The starting design is a helical minibinder of 83 residues, modelled against an HD domain-containing protein from Bacteroidales. Its N-terminal loop lies along a target loop, helices 1 and 4 rest on largely nonpolar patches, and helix 2 runs beside a basic target helix. Every structure and outcome here is computed, and none comes from measurement.

Target sequence: MQHCLLKTWDTESNYSANIKAEIEEYMGHYCWKCGQYLANEKFSGKGHARHICKKCMAEERAHRRQILKEKRERGEIPELKLKPVSQEVIDYVENEIIPRYAAFDKAHQESHVRMVIEQSIKLAEHNPAMNSDMVYIIAAFHDLGLVNGRENHHKDSRTILKADEFVKSHFTRKQIVTMGRAVEDHRASNQKKPRNGYGMIVAEADRFIEADTIIRRTIQYGLANYPQLDRAGHYQRTIEHLNEKYGPKGYLKVWVPWSDNAKNLRKLHVLLTDRKRLEEIFNRIFDEENE

Starting binder: MSYDYGADEEVLQAAVNVLKFEPFREYYFEAFREEFEDLAEETEEGRENLAEFERLVRKAKRNGADNDSLSELIAFALFNFFI

Modelled complex:
Amino acid sequence: MQHCLLKTWDTESNYSANIKAEIEEYMGHYCWKCGQYLANEKFSGKGHARHICKKCMAEERAHRRQILKEKRERGEIPELKLKPVSQEVIDYVENEIIPRYAAFDKAHQESHVRMVIEQSIKLAEHNPAMNSDMVYIIAAFHDLGLVNGRENHHKDSRTILKADEFVKSHFTRKQIVTMGRAVEDHRASNQKKPRNGYGMIVAEADRFIEADTIIRRTIQYGLANYPQLDRAGHYQRTIEHLNEKYGPKGYLKVWVPWSDNAKNLRKLHVLLTDRKRLEEIFNRIFDEENE
Amino acid sequence: MSYDYGADEEVLQAAVNVLKFEPFREYYFEAFREEFEDLAEETEEGRENLAEFERLVRKAKRNGADNDSLSELIAFALFNFFI
């Protein structure tokens, strides 16, 4: 039935050239679910195959989610929900671990660790099968190795975690191995995938992808290390860095696809194609930093 | 050797037990697939994740929905999202 409707609105074309031109002009389909004739952009690849538009596909998806939710509430499917971090872990971290960062003589290290803890839990809430106590401990311990300097801090943090008496008494041997790997891998290179999901969480939580911040850091580095460059030289250096690391073919890998970092990287890709806006942002930040 | 996405074993086994019943498995696979398809339209990372999900579905079917294959698939899907 639907296939006949396409032919009925093209009465002038009975040879191949006119038929092809009119088909291209009237590219669209009936949606079998809602019955409307819609342009091709209203269908995805799967929707074209099923003859169901994007709107109706979204409604089917929402309905299916509702059915699954109702089955979960009736007990026909187990409910998966991230357990809150135990108060005992929170108290231990606050009383025994956070103060150790203050001893690094850098107040921003404590605030950074608190931010990483918050972001790690926020990311883990999307994945209710993870152990929230482990997520919390990993974030809290991840930079304790800085007491011995930055070069091996990731390995030293792992050593500190594995030796900790609270950790040893509250987690299994397998969990401690997993947490130690996650802590060590938080420094994993942009091309090196952490060995487990806990490592992906903390590594993602420990970094901040945002266009203005990245541009500012790049300018600051350029001013400190290449003071001989003029504005045009610094602009060119900044654009080359953004494309090399963060561009669509850049070497940065995002570990956690639902993260704000992943969303902001997509926004940065769009910005990199908008030369006028990119130059405006660069010039504003460059003026701010050159004061 | 499967990647350790960090799923708690007790929670993961409970989900695997639900998916042993084929009608629930079909509901969950379609729901997960639709989420991966939405991401695949947006990013290269999303396309890679859709391909891995489909690989894991095929593996589970070849292995008769055994515990190990379902565990790997569910751990991957739950790591990425839960809806």

Each candidate is compared with the parent sequence, meaning the best design up to that point.

The first candidate, F82K in the binder's C-terminal loop, is a large improvement over the parent sequence in predicted binding. F82 rests against target L80 and P128, whereas the lysine only grazes target L80, E125 and H126. A flexible, charged side chain may suit this spot near an acidic residue, though no salt bridge appears there. Farther off, binder E34 gains one with target R65, so the benefit may be partly indirect. K82 is kept.

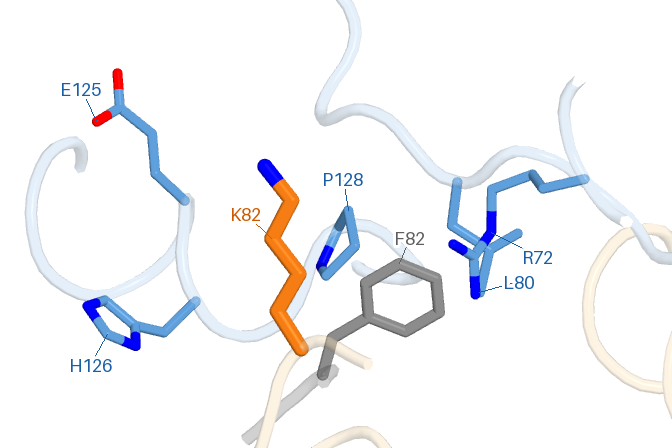
F82K near target L80, E125, H126 and P128, with the old side chain in gray, the new one in orange and target residues in blue. Here and below, any dashes link polar atoms that lie close in one sampled model; the text goes by what most predictions agree on, which may be fewer bonds.

E42K, in binder helix 2, is predicted to weaken binding sharply. The glutamate forms a salt bridge with target R266, and a lysine would put like charges together. Repulsion is the likely cause, but this candidate cannot be placed reliably on the target, so its contacts are unknown. E42 stays.

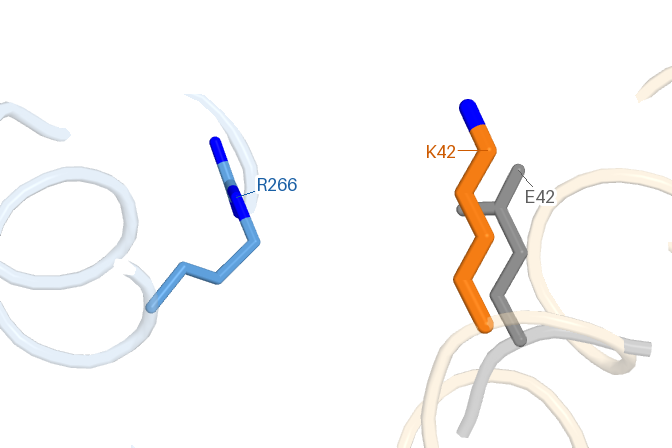
E42K shown with target R266.

With Y3H in the N-terminal loop, predicted binding drops steeply. The tyrosine lies along target K193 through N196, touches M200, and hydrogen-bonds to the backbone of P194 and N196. Histidine holds no lasting contact, presumably because its smaller ring cannot supply the same surface and reach. The parent sequence keeps Y3.

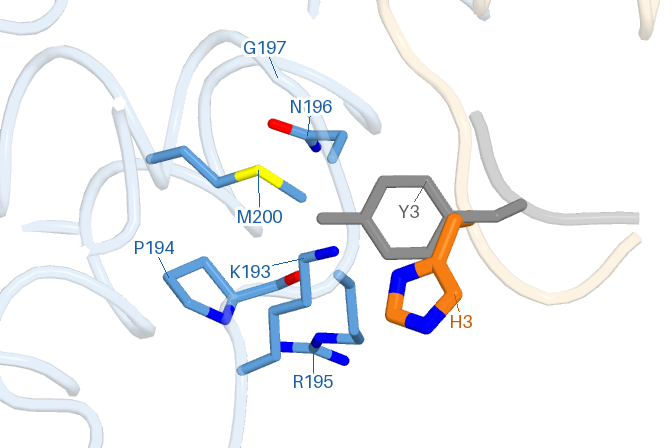
Y3H beside the target stretch from K193 to G197, and M200.

E45F, in helix 3, brings a large predicted loss in complex formation. The glutamate only brushes target L252 and V254, while phenylalanine settles against V254, P257 and A262. That looks attractive locally, but binder F24 loses target L68 and I77, and binder A31 loses target R64. Fitting the bulky ring may disturb the seating of helix 2. The mutation is dropped.

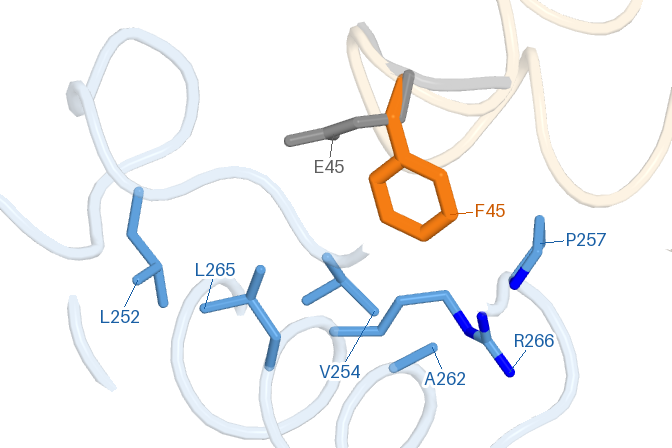
E45F among target L252, V254, P257 and A262.

In terms of predicted binding, V11N in helix 1 is a major step up from the parent sequence. Valine makes nonpolar contact with target L80 and A129. Asparagine keeps A129 and adds hydrogen bonds to target K83 and the backbone of M130, which suggests that its amide finds polar partners valine cannot use. The pose also shifts, bringing binder L12, V18 and F24 onto target A129, L80 and P78 respectively, at the cost of some older contacts. N11 is carried forward.

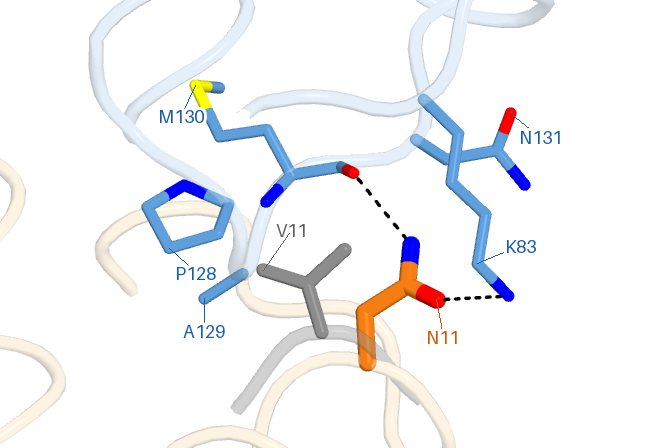
V11N near target K83, A129 and M130, with the old binder superimposed on the new pose.

F79V, in helix 4, greatly weakens modelled binding. The phenylalanine sits against a hydrophobic patch made of target G197, M200, I201 and V256, with a backbone hydrogen bond to W258. Valine merely skims target N127, M200 and W258. It is nonpolar too, but apparently too short to fill the space, so F79 remains.

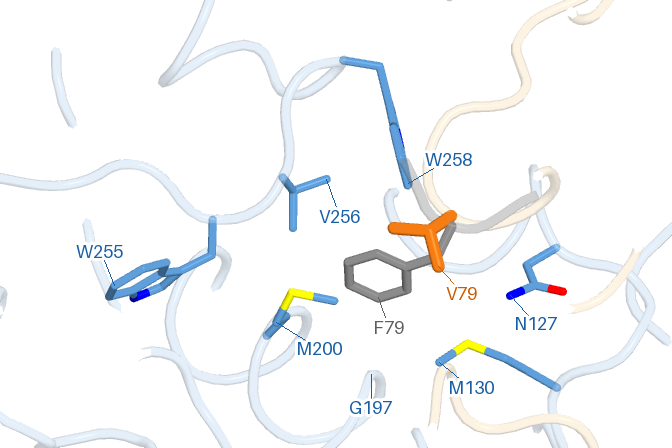
F79V with target N127, G197, M200, V256 and W258.

For L39V in helix 2, predicted binding stays about level. Either side chain makes only glancing contact with target R266, so there is probably little interface to lose by shortening it. The parent sequence retains leucine.

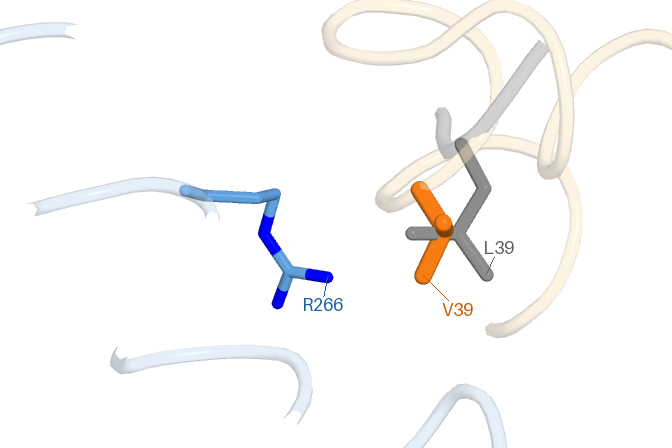
L39V next to target R266.

K82I, back in the C-terminal loop, means a loss in predicted binding. In the current parent sequence, the lysine lies against target H126 and W258, and isoleucine keeps only H126. The salt bridge from binder E42 to target R266 also disappears. Taken with the earlier phenylalanine, this suggests that the position prefers a long, charged side chain to a purely hydrophobic one. K82 stays.

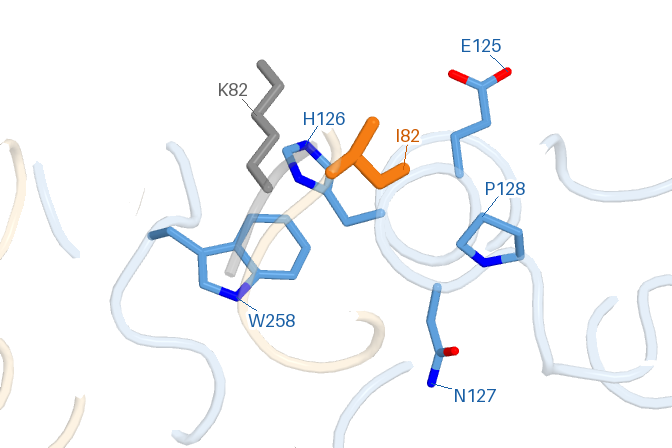
K82I near target E125, H126 and W258.

A15V, in helix 1, improves on the parent sequence in computed binding. Alanine hardly reaches target L80, while valine makes proper contact with target P128. The extra methyl groups plausibly fill a small gap beside the proline ring. V15 joins the parent sequence.

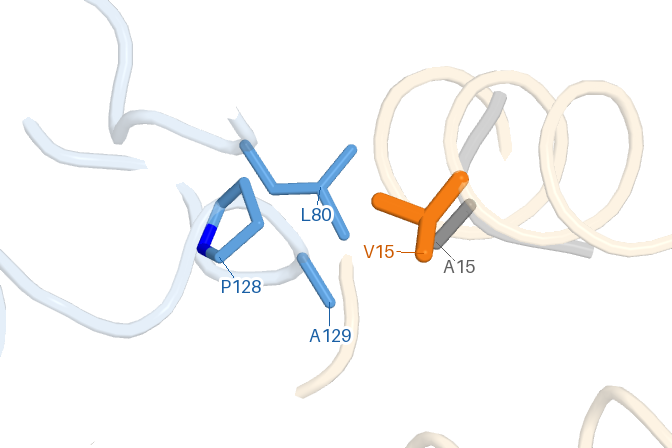
A15V with target L80, P128 and A129.

E34I, in helix 2, leaves predicted binding about as it is. The glutamate touches target R64 and R65, forming a salt bridge with R64. Isoleucine gives up that bridge but extends the packing to target R61 and L68, while binder E30 and E37 pair with target R64 instead. Binder F24 and Y27 each lose some contact, so the gains and losses may cancel. This candidate is not adopted.

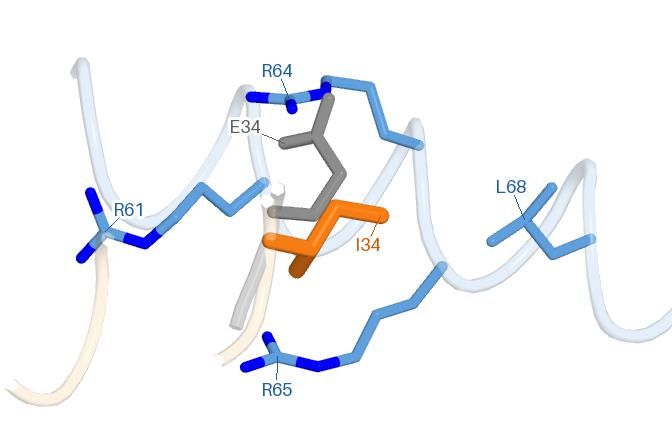
E34I beside target R61, R64, R65 and L68.

When E34I is combined with F81V in the C-terminal loop, predicted binding goes up. I34 makes the same contacts as before, and the neighboring glutamates again take over target R64. V81 keeps the backbone hydrogen bond to target H126 but lacks the phenylalanine's contact with target W258. Since E34I alone is neutral, F81V appears to make the difference, at least alongside I34, although its contacts do not explain why. Both mutations are kept.

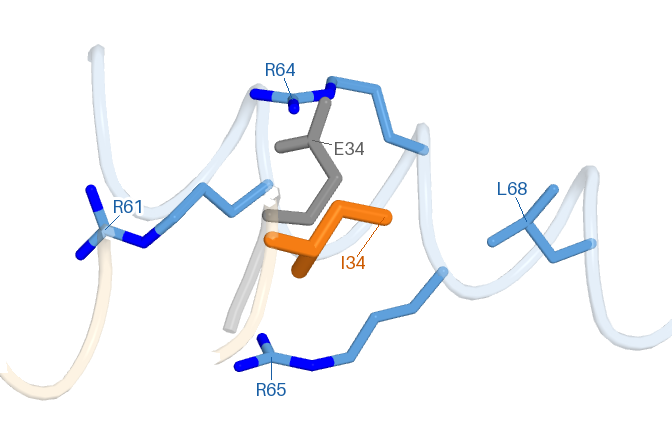
E34I in the candidate that also carries F81V, with target R61, R64, R65 and L68.

Y27F, in helix 2, makes no real difference to predicted complex formation. Both rings lie against target L68, K71 and I77. Removing the hydroxyl trades a hydrogen bond to target R72 for simple packing against it, which suggests that the ring does most of the work. Y27 stays.

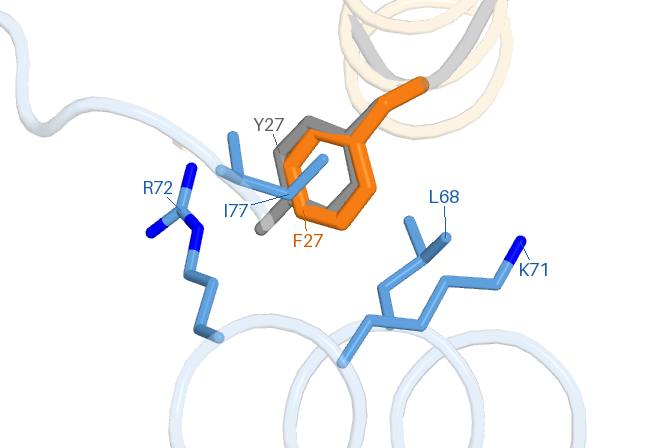
Y27F among target L68, K71, R72 and I77.

N17D in helix 1 together with P23K in helix 2 is neither a gain nor a loss in predicted binding. Position 17 has no persistent target contact with either residue. Nor does P23, and its replacement only just reaches target E76, probably too loosely for the opposite charges to matter. Neither mutation is kept.

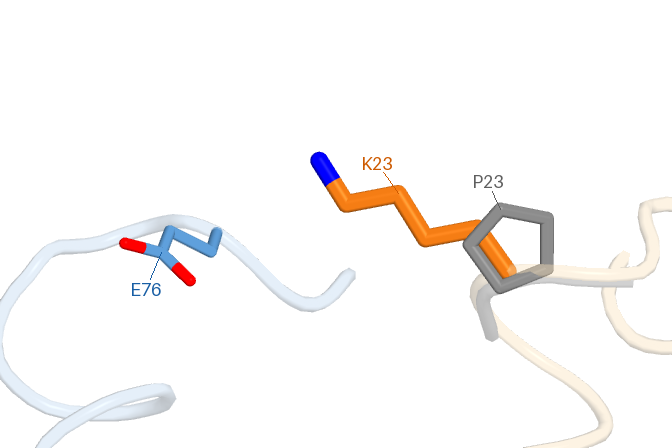
P23K shown with target E76.

A31T, also in helix 2, leaves expected binding essentially unchanged. Alanine and threonine both lightly touch target L68, and binder I34 loses its contact with that leucine. The larger side chain seems to be tolerated without adding anything, so A31 remains.

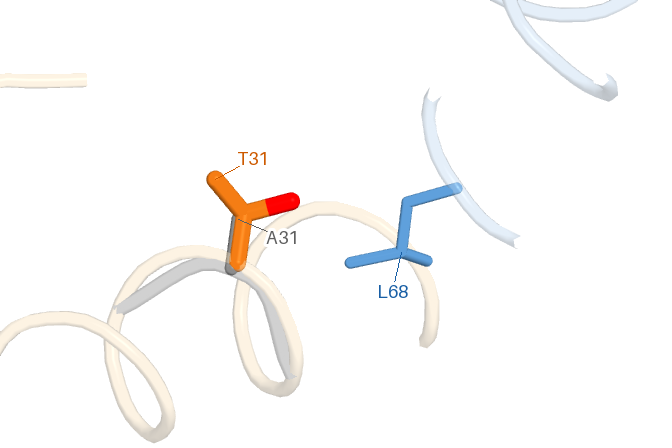
A31T beside target L68.

The best design overall is the candidate carrying V11N, A15V, E34I, F81V and K82 from the F82K mutation. It is predicted to bind far better than the start, and its interface is modelled with confidence.

Final binder: MSYDYGADEENLQAVVNVLKFEPFREYYFEAFRIEFEDLAEETEEGRENLAEFERLVRKAKRNGADNDSLSELIAFALFNVKI

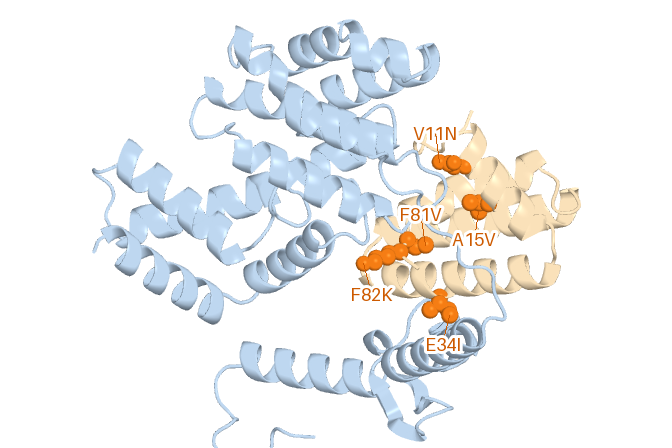
The whole final complex, with the target in pale blue, the binder in pale orange and the side chains that differ from the start as orange spheres.

For this target, the predictions favor large aromatic residues at binder positions 3 and 79: a tyrosine along the target loop from K193 to N196, and a phenylalanine on the patch around target M200 and I201. On helix 1, they favor an asparagine at 11 that can hydrogen-bond to target K83 and M130, and a compact hydrophobic residue at 15 against target P128. At the C-terminus, lysine is preferred at 82, and valine does better than phenylalanine at 81 when I34 is present.

Along helix 2, the favored design presents an acidic face, with binder E30, E35, E37 and D38 meeting target K46, R61, R64 and R65, and binder E42 paired with target R266. Binder positions 27, 31, 34 and 39 tolerate the substitutions tried. The predictions argue against reversing the charge at 42, shrinking the aromatics at 3 or 79, putting a hydrophobic residue at 82, or adding a bulky ring at 45, even though that ring makes new local contacts.